Client: The target is PqqD, the pyrroloquinoline quinone biosynthesis peptide chaperone from Paracoccaceae.

Target sequence: MAERITLTEAHIVKMKRSVRLRFDKARGIQTMLAPERVVVLNETSVMILEALDGRSIGAILDDFAAKFTAPREAIAADVMTMLQDFTDKGYLEVA

Starting minibinder: MVARFTAVVELESGRPIVIEGYFFAPAGRPASEEELEEAFRRFIRLALRYVRDLEEEEEEEEQ

A model of the two together, with the target as the first chain:
């Protein structure tokens, strides 16, 4: 069994090569395509995935804290939840 | 707020697909019932549209 990695703000994560974002023009939706899976994403979820550009999670959270009016702690809780879930599901990997 | 939805659908061909929906709204508070219901309705609408398109694509391939 692969060992579960618990993410920290020091980690850098990226989308696996088998996973990619795609705007589906025919259906008018944003999707993430993975083997045998379709992930339907809202606008904020897409923004988080597009921010995975080689920066640490902490640096990404600092940027989001400047954009959103919610406290950084609340932003971090939500973003870390998504990133941890995607990592557990094999969509993301620690770089 | 983090709302996650998952549907497992078996297409008529027998092919299983997993459709997941993620609704993130950083607000520092729990989502209201109305916010969750809206997110779920958006998920259902998009998921059903995607399933319909997949079924049509597989039907064309079998012909």
């Amino acid at each position: 069994m692969a060992e579960r990695i618990t993410l920290t703000e020091a980690h850098i994560v990226k989308m696996k090569r088998s996973v990619r974002l795609r705007f589906d023009k025919a259906r008018g939706i944003q999707t993430m395509l993975a083997p045998e899976r379709v992930v339907v994403l809202n606008e904020t979820s897409v923004m988080i995935l597009e921010a995975l550009d080689g920066r640490s999670i902490g640096a990404i959270l600092d940027d989001f804290a400047a954009k959103f009016t919610a406290p950084r702690e609340a932003i971090a809780a939500d973003v870390m939840t998504m990133l941890q879930d995607f990592t557990d599901k094999g969509y993301l990997e620690v770089a | 707020m983090v709302a996650r939805f998952t549907a497992v659908v078996e297409l008529e061909s027998g092919r299983p697909i997993v459709i997941e929906g993620y609704f993130f709204a950083p607000a520092g508070r729990p989502a209201s019932e109305e916010e969750l219901e809206e997110a779920f309705r958006r998920f259902i609408r998009l998921a059903l549209r995607y399933v319909r398109d997949l079924e049509e694509e597989e039907e064309e391939e079998e012909q």

All structures and outcomes here are computed, with nothing measured in a lab.

If the binder carried M1→H, E20→R and Y50→K, would it lose grip on the target?

Consultant: Yes, its predicted grip loosens. Binder E20 starts with salt bridges to target R37 and K89, and binder Y50 rests against target R27 and V38. Positive charges at both positions could repel those basic residues, but the mutant has no reliable placement, so that is an inference.

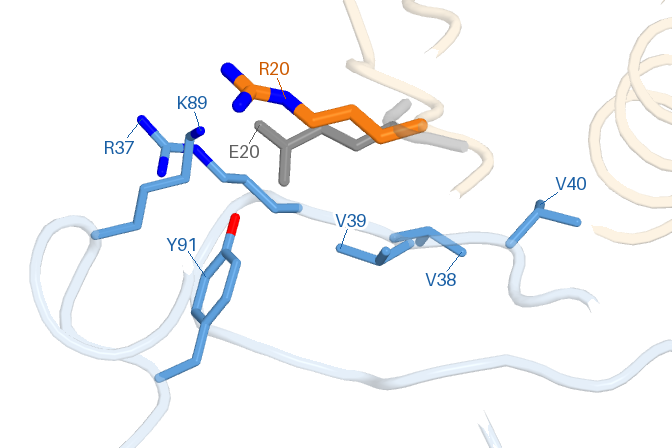
Binder E20→R near target R37, K89 and Y91, with the old side chain gray, the new one orange and target residues blue. The close-ups each come from a single predicted structure, whose polar contacts are dashed; only those that persist from model to model count as bonds in the text.

Client: How would E20→A, Y50→F and D53→K change the binder's engagement?

Consultant: They weaken predicted engagement, leaving the binding position uncertain. Alanine cannot keep binder E20's salt bridges, and lysine puts a like charge where binder D53 pairs with target R27. Binder Y50 also loses its hydroxyl, and the three effects cannot be separated.

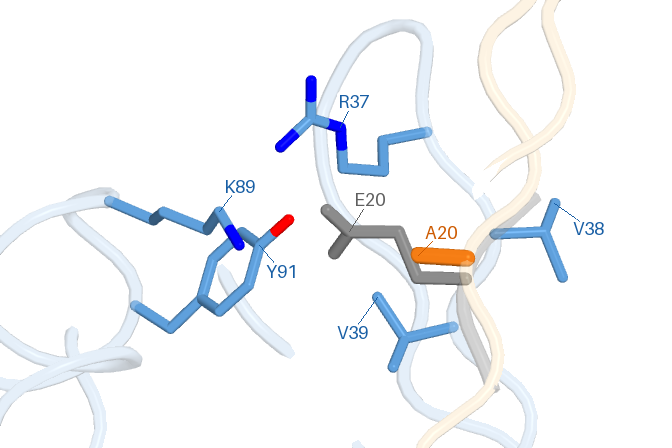
Binder E20→A beside target R37, K89 and Y91.

Client: How would binding shift if the binder took on A27→F?

Consultant: It is predicted to stay about the same. This loop alanine only grazes target A70 and D78, while phenylalanine reaches a largely hydrophobic patch of target T44, M47, I48, F64, F68 and I75. Binder V2 and P26 lose their contacts with target D78 and F68, respectively, perhaps offsetting the gain. The starting design remains the running best.

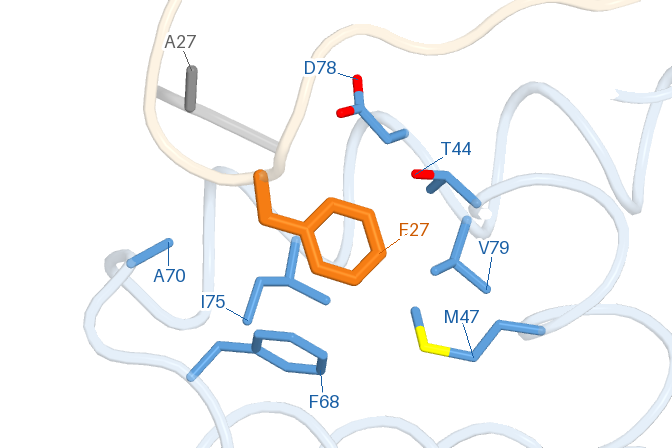
Binder A27→F among target T44, M47, F68 and I75.

Client: Could P26→D, A27→G and R49→H give the binder a tighter hold?

Consultant: No, the predicted hold is looser, with no dependable arrangement. Aspartate puts a charge where binder P26 meets target F68, and glycine adds flexibility next door. Histidine may be too short to repeat binder R49's hydrogen bond to the backbone of target R27. Any of these could contribute.

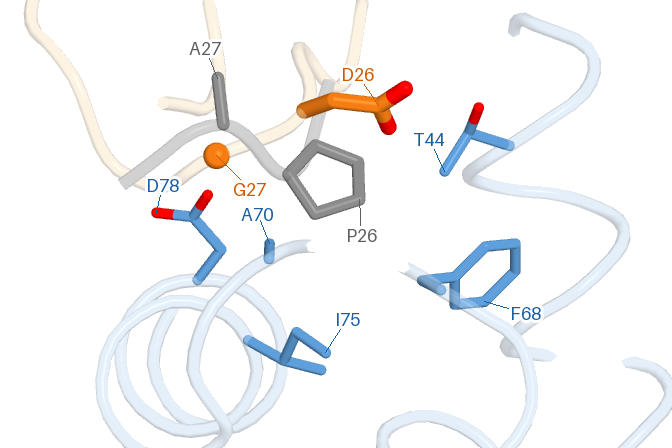
Binder P26→D and A27→G near target T44, F68 and D78.

Client: Would a mutant with I19→V, F23→L and F24→A lose grip?

Consultant: Yes, its modelled grip loosens and its placement is unclear. Binder I19 only skims target V38 and V40, but binder F23 lies against target N42, and binder F24 covers target T44, S45, I48 and D78. Shrinking all three strand residues at once may remove too much contact surface.

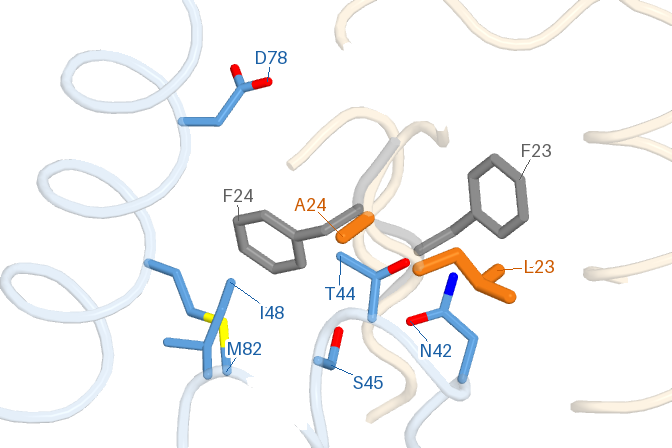
Binder F24→A and F23→L beside target N42, T44, S45 and I48.

Client: What does D53→Q do to engagement?

Consultant: It weakens it in the prediction, and no convincing complex emerges. Binder D53 sits on the helix and forms a salt bridge with target R27, which neutral glutamine cannot do. That pairing may help this starting design, though the result does not establish a general need for an acid here.

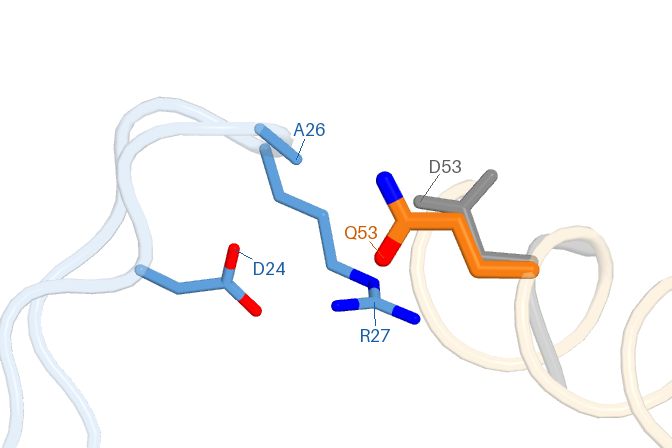
Binder D53→Q near target D24, A26 and R27, with the mutant laid onto the earlier design's pose.

Client: Which way would binding move with Y22→L?

Consultant: It is expected to weaken, with the binder no longer reliably positioned. Binder Y22 pairs its backbone with target V40 and N42, lies against target D85 and F86, and hydrogen-bonds to target D85 and K89. Leucine lacks both ring and hydroxyl. Since this is the only change, tyrosine's combination of reach, flat surface and polar tip probably matters.

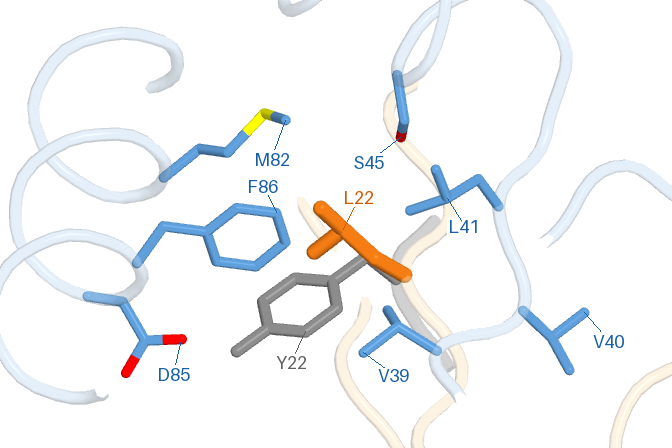
Binder Y22→L among target V40, M82, D85 and F86.

Client: Could F24→I, A27→F and L48→R tighten the hold?

Consultant: Yes, the predicted hold is tighter, and this mutant becomes the running best. Binder I24 trades contact with target I48 for M82 and adds a backbone hydrogen bond to target T44. Binder F27 occupies the hydrophobic patch, including target I48 and V79, while position 48 of the binder makes no lasting contact before or after. Binder D53 loses its salt bridge.

A27→F alone made little difference, so the smaller residue at 24 may help the ring settle, but a contribution from L48→R cannot be excluded.

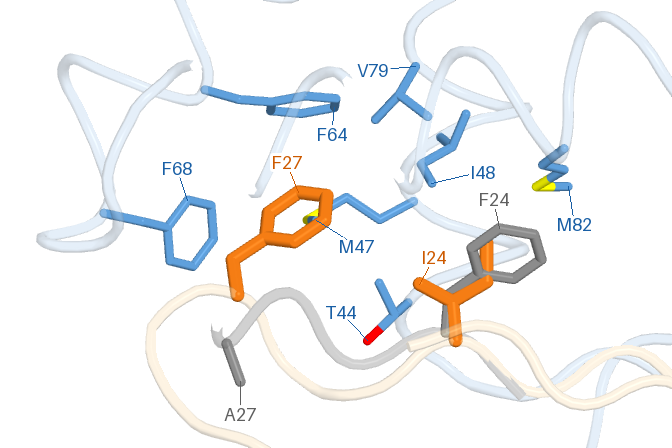
Binder F24→I and A27→F among target M47, I48, F64, F68 and M82.

Client: Starting from there, would G21→H, I24→F and L46→E cost the binder grip?

Consultant: Yes, predicted grip loosens, and the fit is unresolved. Binder L46 touches target R27, I29 and V40, a partly hydrophobic setting that may suit glutamate poorly. Histidine adds bulk where binder G21 brushes target V40, and restoring phenylalanine at 24 could undo part of the previous gain.

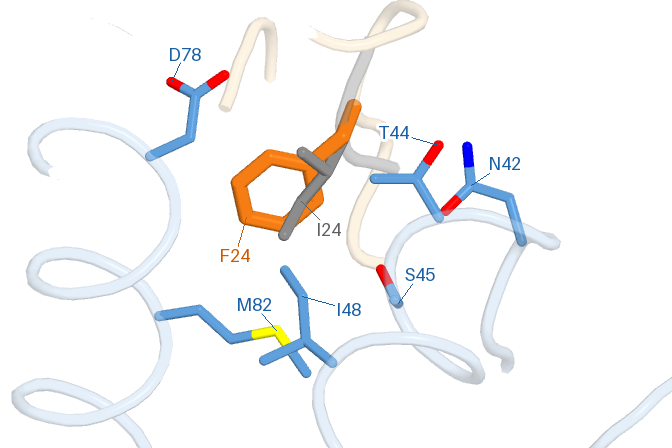
Binder I24→F beside target T44, S45, I48 and M82.

Client: How would V2→A affect engagement?

Consultant: Predicted engagement is essentially unchanged. Binder V2 leans on target D78 and T81, whereas alanine only brushes D78. Binder Y22 also loses some contact with target D85. The valine seems to contribute little, though the running best retains it.

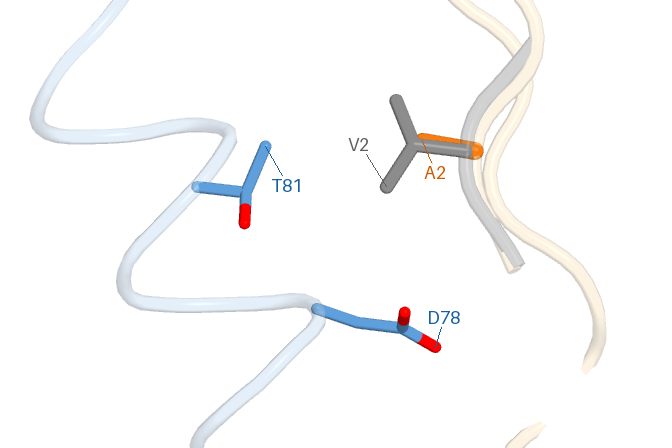
Binder V2→A near target D78 and T81.

Client: How would binding shift with F40→R?

Consultant: It would probably not shift, going by the prediction. Neither side chain at this binder helix position stays in touch with the target. Binder I19, R42 and F43 lose contacts with target V38, I29 and V40, respectively, at no evident cost. The change is not kept.

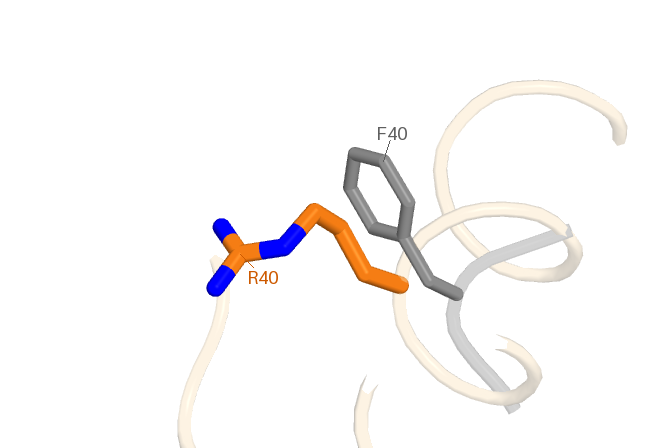
Binder F40→R, with no target residue close enough to be drawn.

Client: Could E20→H, F23→L and I24→V secure a tighter hold?

Consultant: No, the computed hold stays similar, so the running best stands. Binder H20 loses glutamate's links to target K89 and Y91 but keeps the backbone pairing with target V38 and V40. Binder L23 still meets target N42, and binder V24 keeps isoleucine's contacts while adding target I48. Glutamate at 20 is therefore replaceable here, perhaps because the strand pairing survives.

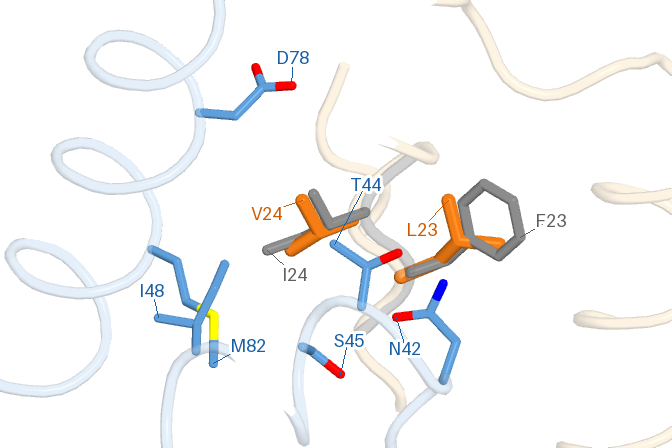
Binder I24→V and F23→L beside target N42, T44, I48 and M82.

Client: If the binder had I19→V, I24→V and G28→N, would its grip slip?

Consultant: No, predicted grip stays about level, and nothing is carried forward. Binder V19 still touches target V38, while binder V24 exchanges target D78 and M82 for I48. Where binder G28 hardly reaches target A70, asparagine meets target F68 and hydrogen-bonds to T69. Binder F27 gains a backbone bond to target A70, yet these additions bring no net advantage.

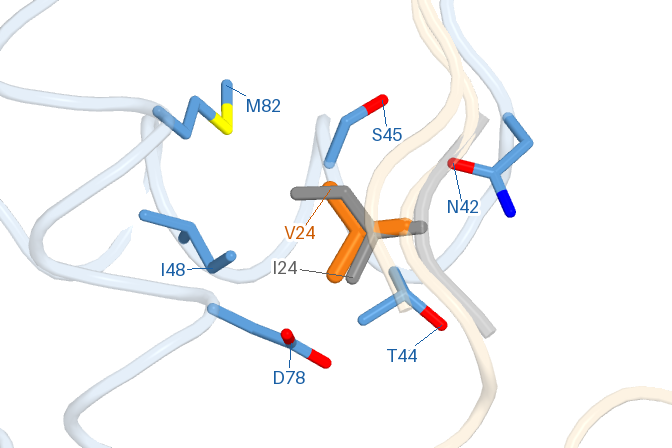
Binder I24→V near target T44, S45 and I48.

Client: How would Y22→H, L46→M and Y50→D alter engagement?

Consultant: They weaken modelled engagement, and the complex is poorly defined. Histidine is shorter than binder Y22 and may not span target M82, D85 and F86, consistent with the leucine result. However, methionine also reshapes binder L46's contact with target I29 and V40, and aspartate replaces binder Y50's ring against target V38.

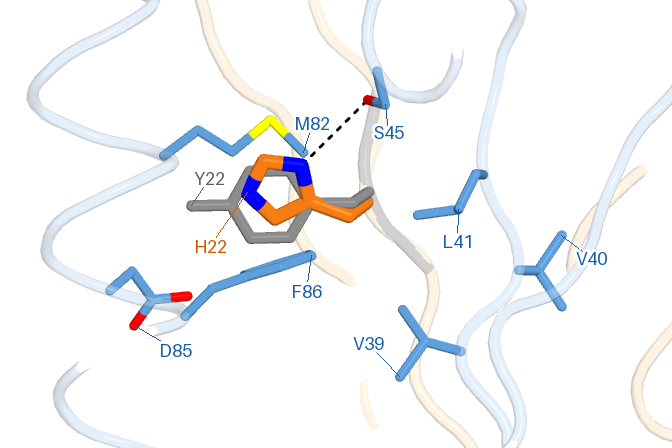
Binder Y22→H among target M82, D85 and F86.

Client: Where would E20→V, I24→Q and Y50→K take binding?

Consultant: It is predicted to weaken, with no trustworthy placement. Valine gives up binder E20's polar links, although the histidine mutant managed without them. Glutamine brings an amide to binder I24's site against target M82, and lysine replaces binder Y50 beside target V38. Either may suit those hydrophobic neighbors poorly.

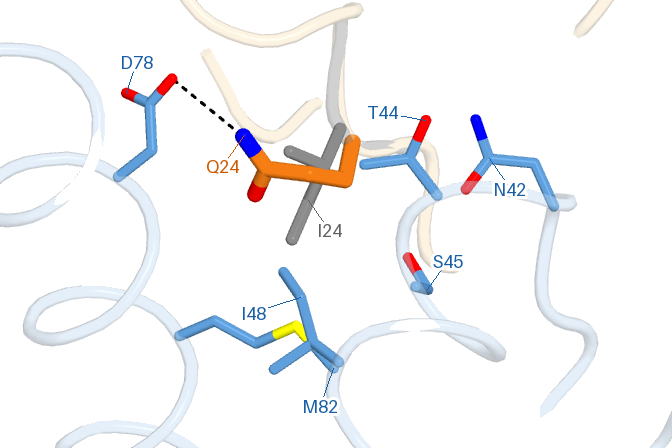
Binder I24→Q near target T44, I48 and M82.

Client: Could P26→N, E33→P and D53→G firm up the hold?

Consultant: Yes, the predicted hold tightens, making this the running best. Binder position 26 goes from grazing target T44 to grazing D78, and positions 33 and 53 have no persistent contact before or after. With its salt bridge already gone, binder D53 is evidently dispensable here.

Elsewhere, binder F23 gains target V40 and L41, and binder F27 gains target D78, while binder V2 and Y22 lose some contacts. Altered backbone preferences may be responsible, but the contacts do not single out a cause.

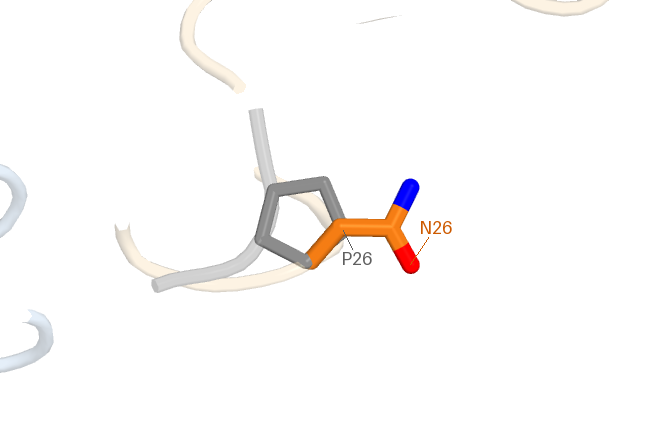
Binder P26→N, with the old binder laid onto the new pose and no target residue close enough to be drawn.

Client: Would adding V18→P, I24→A and F27→L loosen that grip?

Consultant: No, the expected grip is much the same, and the running best stays. Proline, lacking an amide hydrogen, loses binder V18's backbone bond with target V38. Binder A24 loses target M82, while binder L27 keeps target T44, F68 and I75 and swaps D78 for I48. Binder Y50 and E57 regain target R27, which may compensate. So even alanine at 24 can be tolerated in this setting.

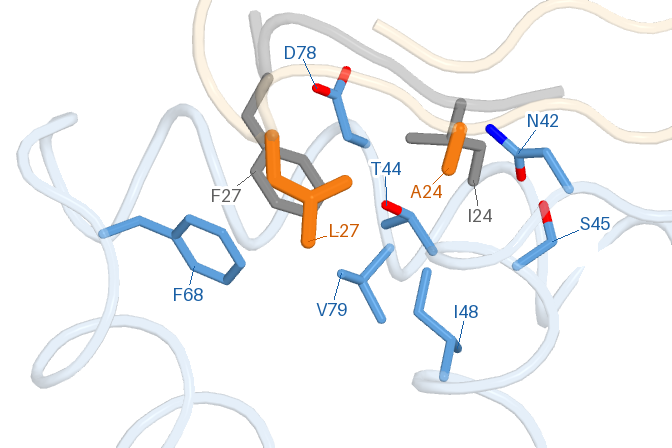
Binder F27→L and I24→A near target T44, I48 and F68.

Client: How would I19→V, I24→L and F27→V change engagement?

Consultant: They weaken predicted engagement. Binder V19 keeps target V38, and binder L24 keeps target T44 and M82 while adding I48. Binder V27 retains only target F68 and I75, losing T44 and D78. Valine may be too short to fill the patch that phenylalanine and leucine occupy, though the accompanying changes leave that uncertain.

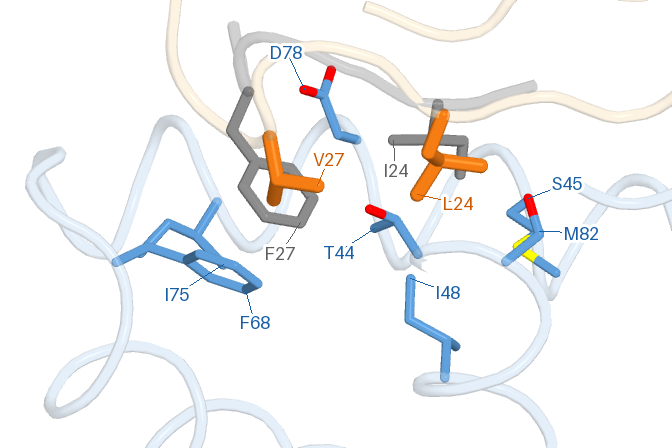
Binder I24→L and F27→V among target T44, I48, F68 and I75.

Client: How would binding respond to M1→G?

Consultant: It is predicted to strengthen greatly, and this becomes the running best. Both methionine and glycine at the binder's first position make a backbone hydrogen bond to target D78. Binder V2 moves from target D78 to T81, binder Y22 regains contact with target D85, and binder I24's backbone bond moves from target T44 to S45. Binder R4 also no longer sits close to the like-charged target K89.

Removing the side chain may let the strand settle better, although these small adjustments do not fully explain so large a gain.

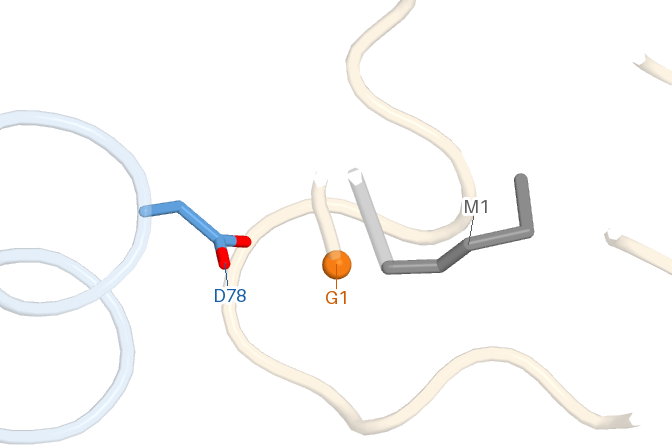
Binder M1→G beside target D78.

Client: Which design is best overall?

Consultant: That last mutant, predicted to bind far better than the start, with a confidently modelled interface. It carries M1→G, F24→I, P26→N, A27→F, E33→P, L48→R and D53→G.

Final sequence: GVARFTAVVELESGRPIVIEGYFIANFGRPASPEELEEAFRRFIRLARRYVRGLEEEEEEEEQ

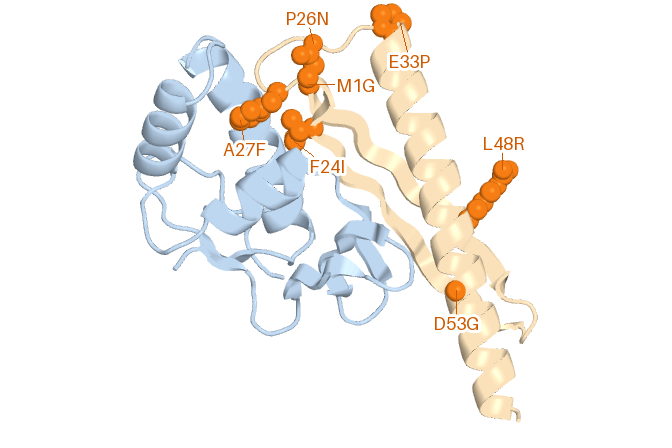
The final complex, with the target pale blue, the binder pale orange and side chains that differ from the start as orange spheres.

Client: What does this target want from a binder?

Consultant: The predictions favor a strand, around binder positions 18 to 24, that pairs with the target's backbone at V38 and V40. Along it they favor tyrosine at 22, lying against target M82 and F86 and hydrogen-bonding to D85. Glutamate at 20 complements target R37 and K89, though histidine is tolerated. Position 24 suits a modest hydrophobic residue such as isoleucine or valine, alongside phenylalanine or perhaps leucine at 27 for the patch around target F68 and I75. Glycine at 1 has the clearest individual benefit.

On the binder's helix, the best design keeps L46 against target V40 and Y50 against target I29 and V38, with R49 and E57 engaging target R27.

The predictions argue against replacing binder Y22. More tentatively, since these changes came in groups, they disfavor charges at binder positions 46 and 50, arginine at 20, glutamine at 24, and shrinking F27 to valine. Extra contacts alone do not guarantee stronger predicted binding.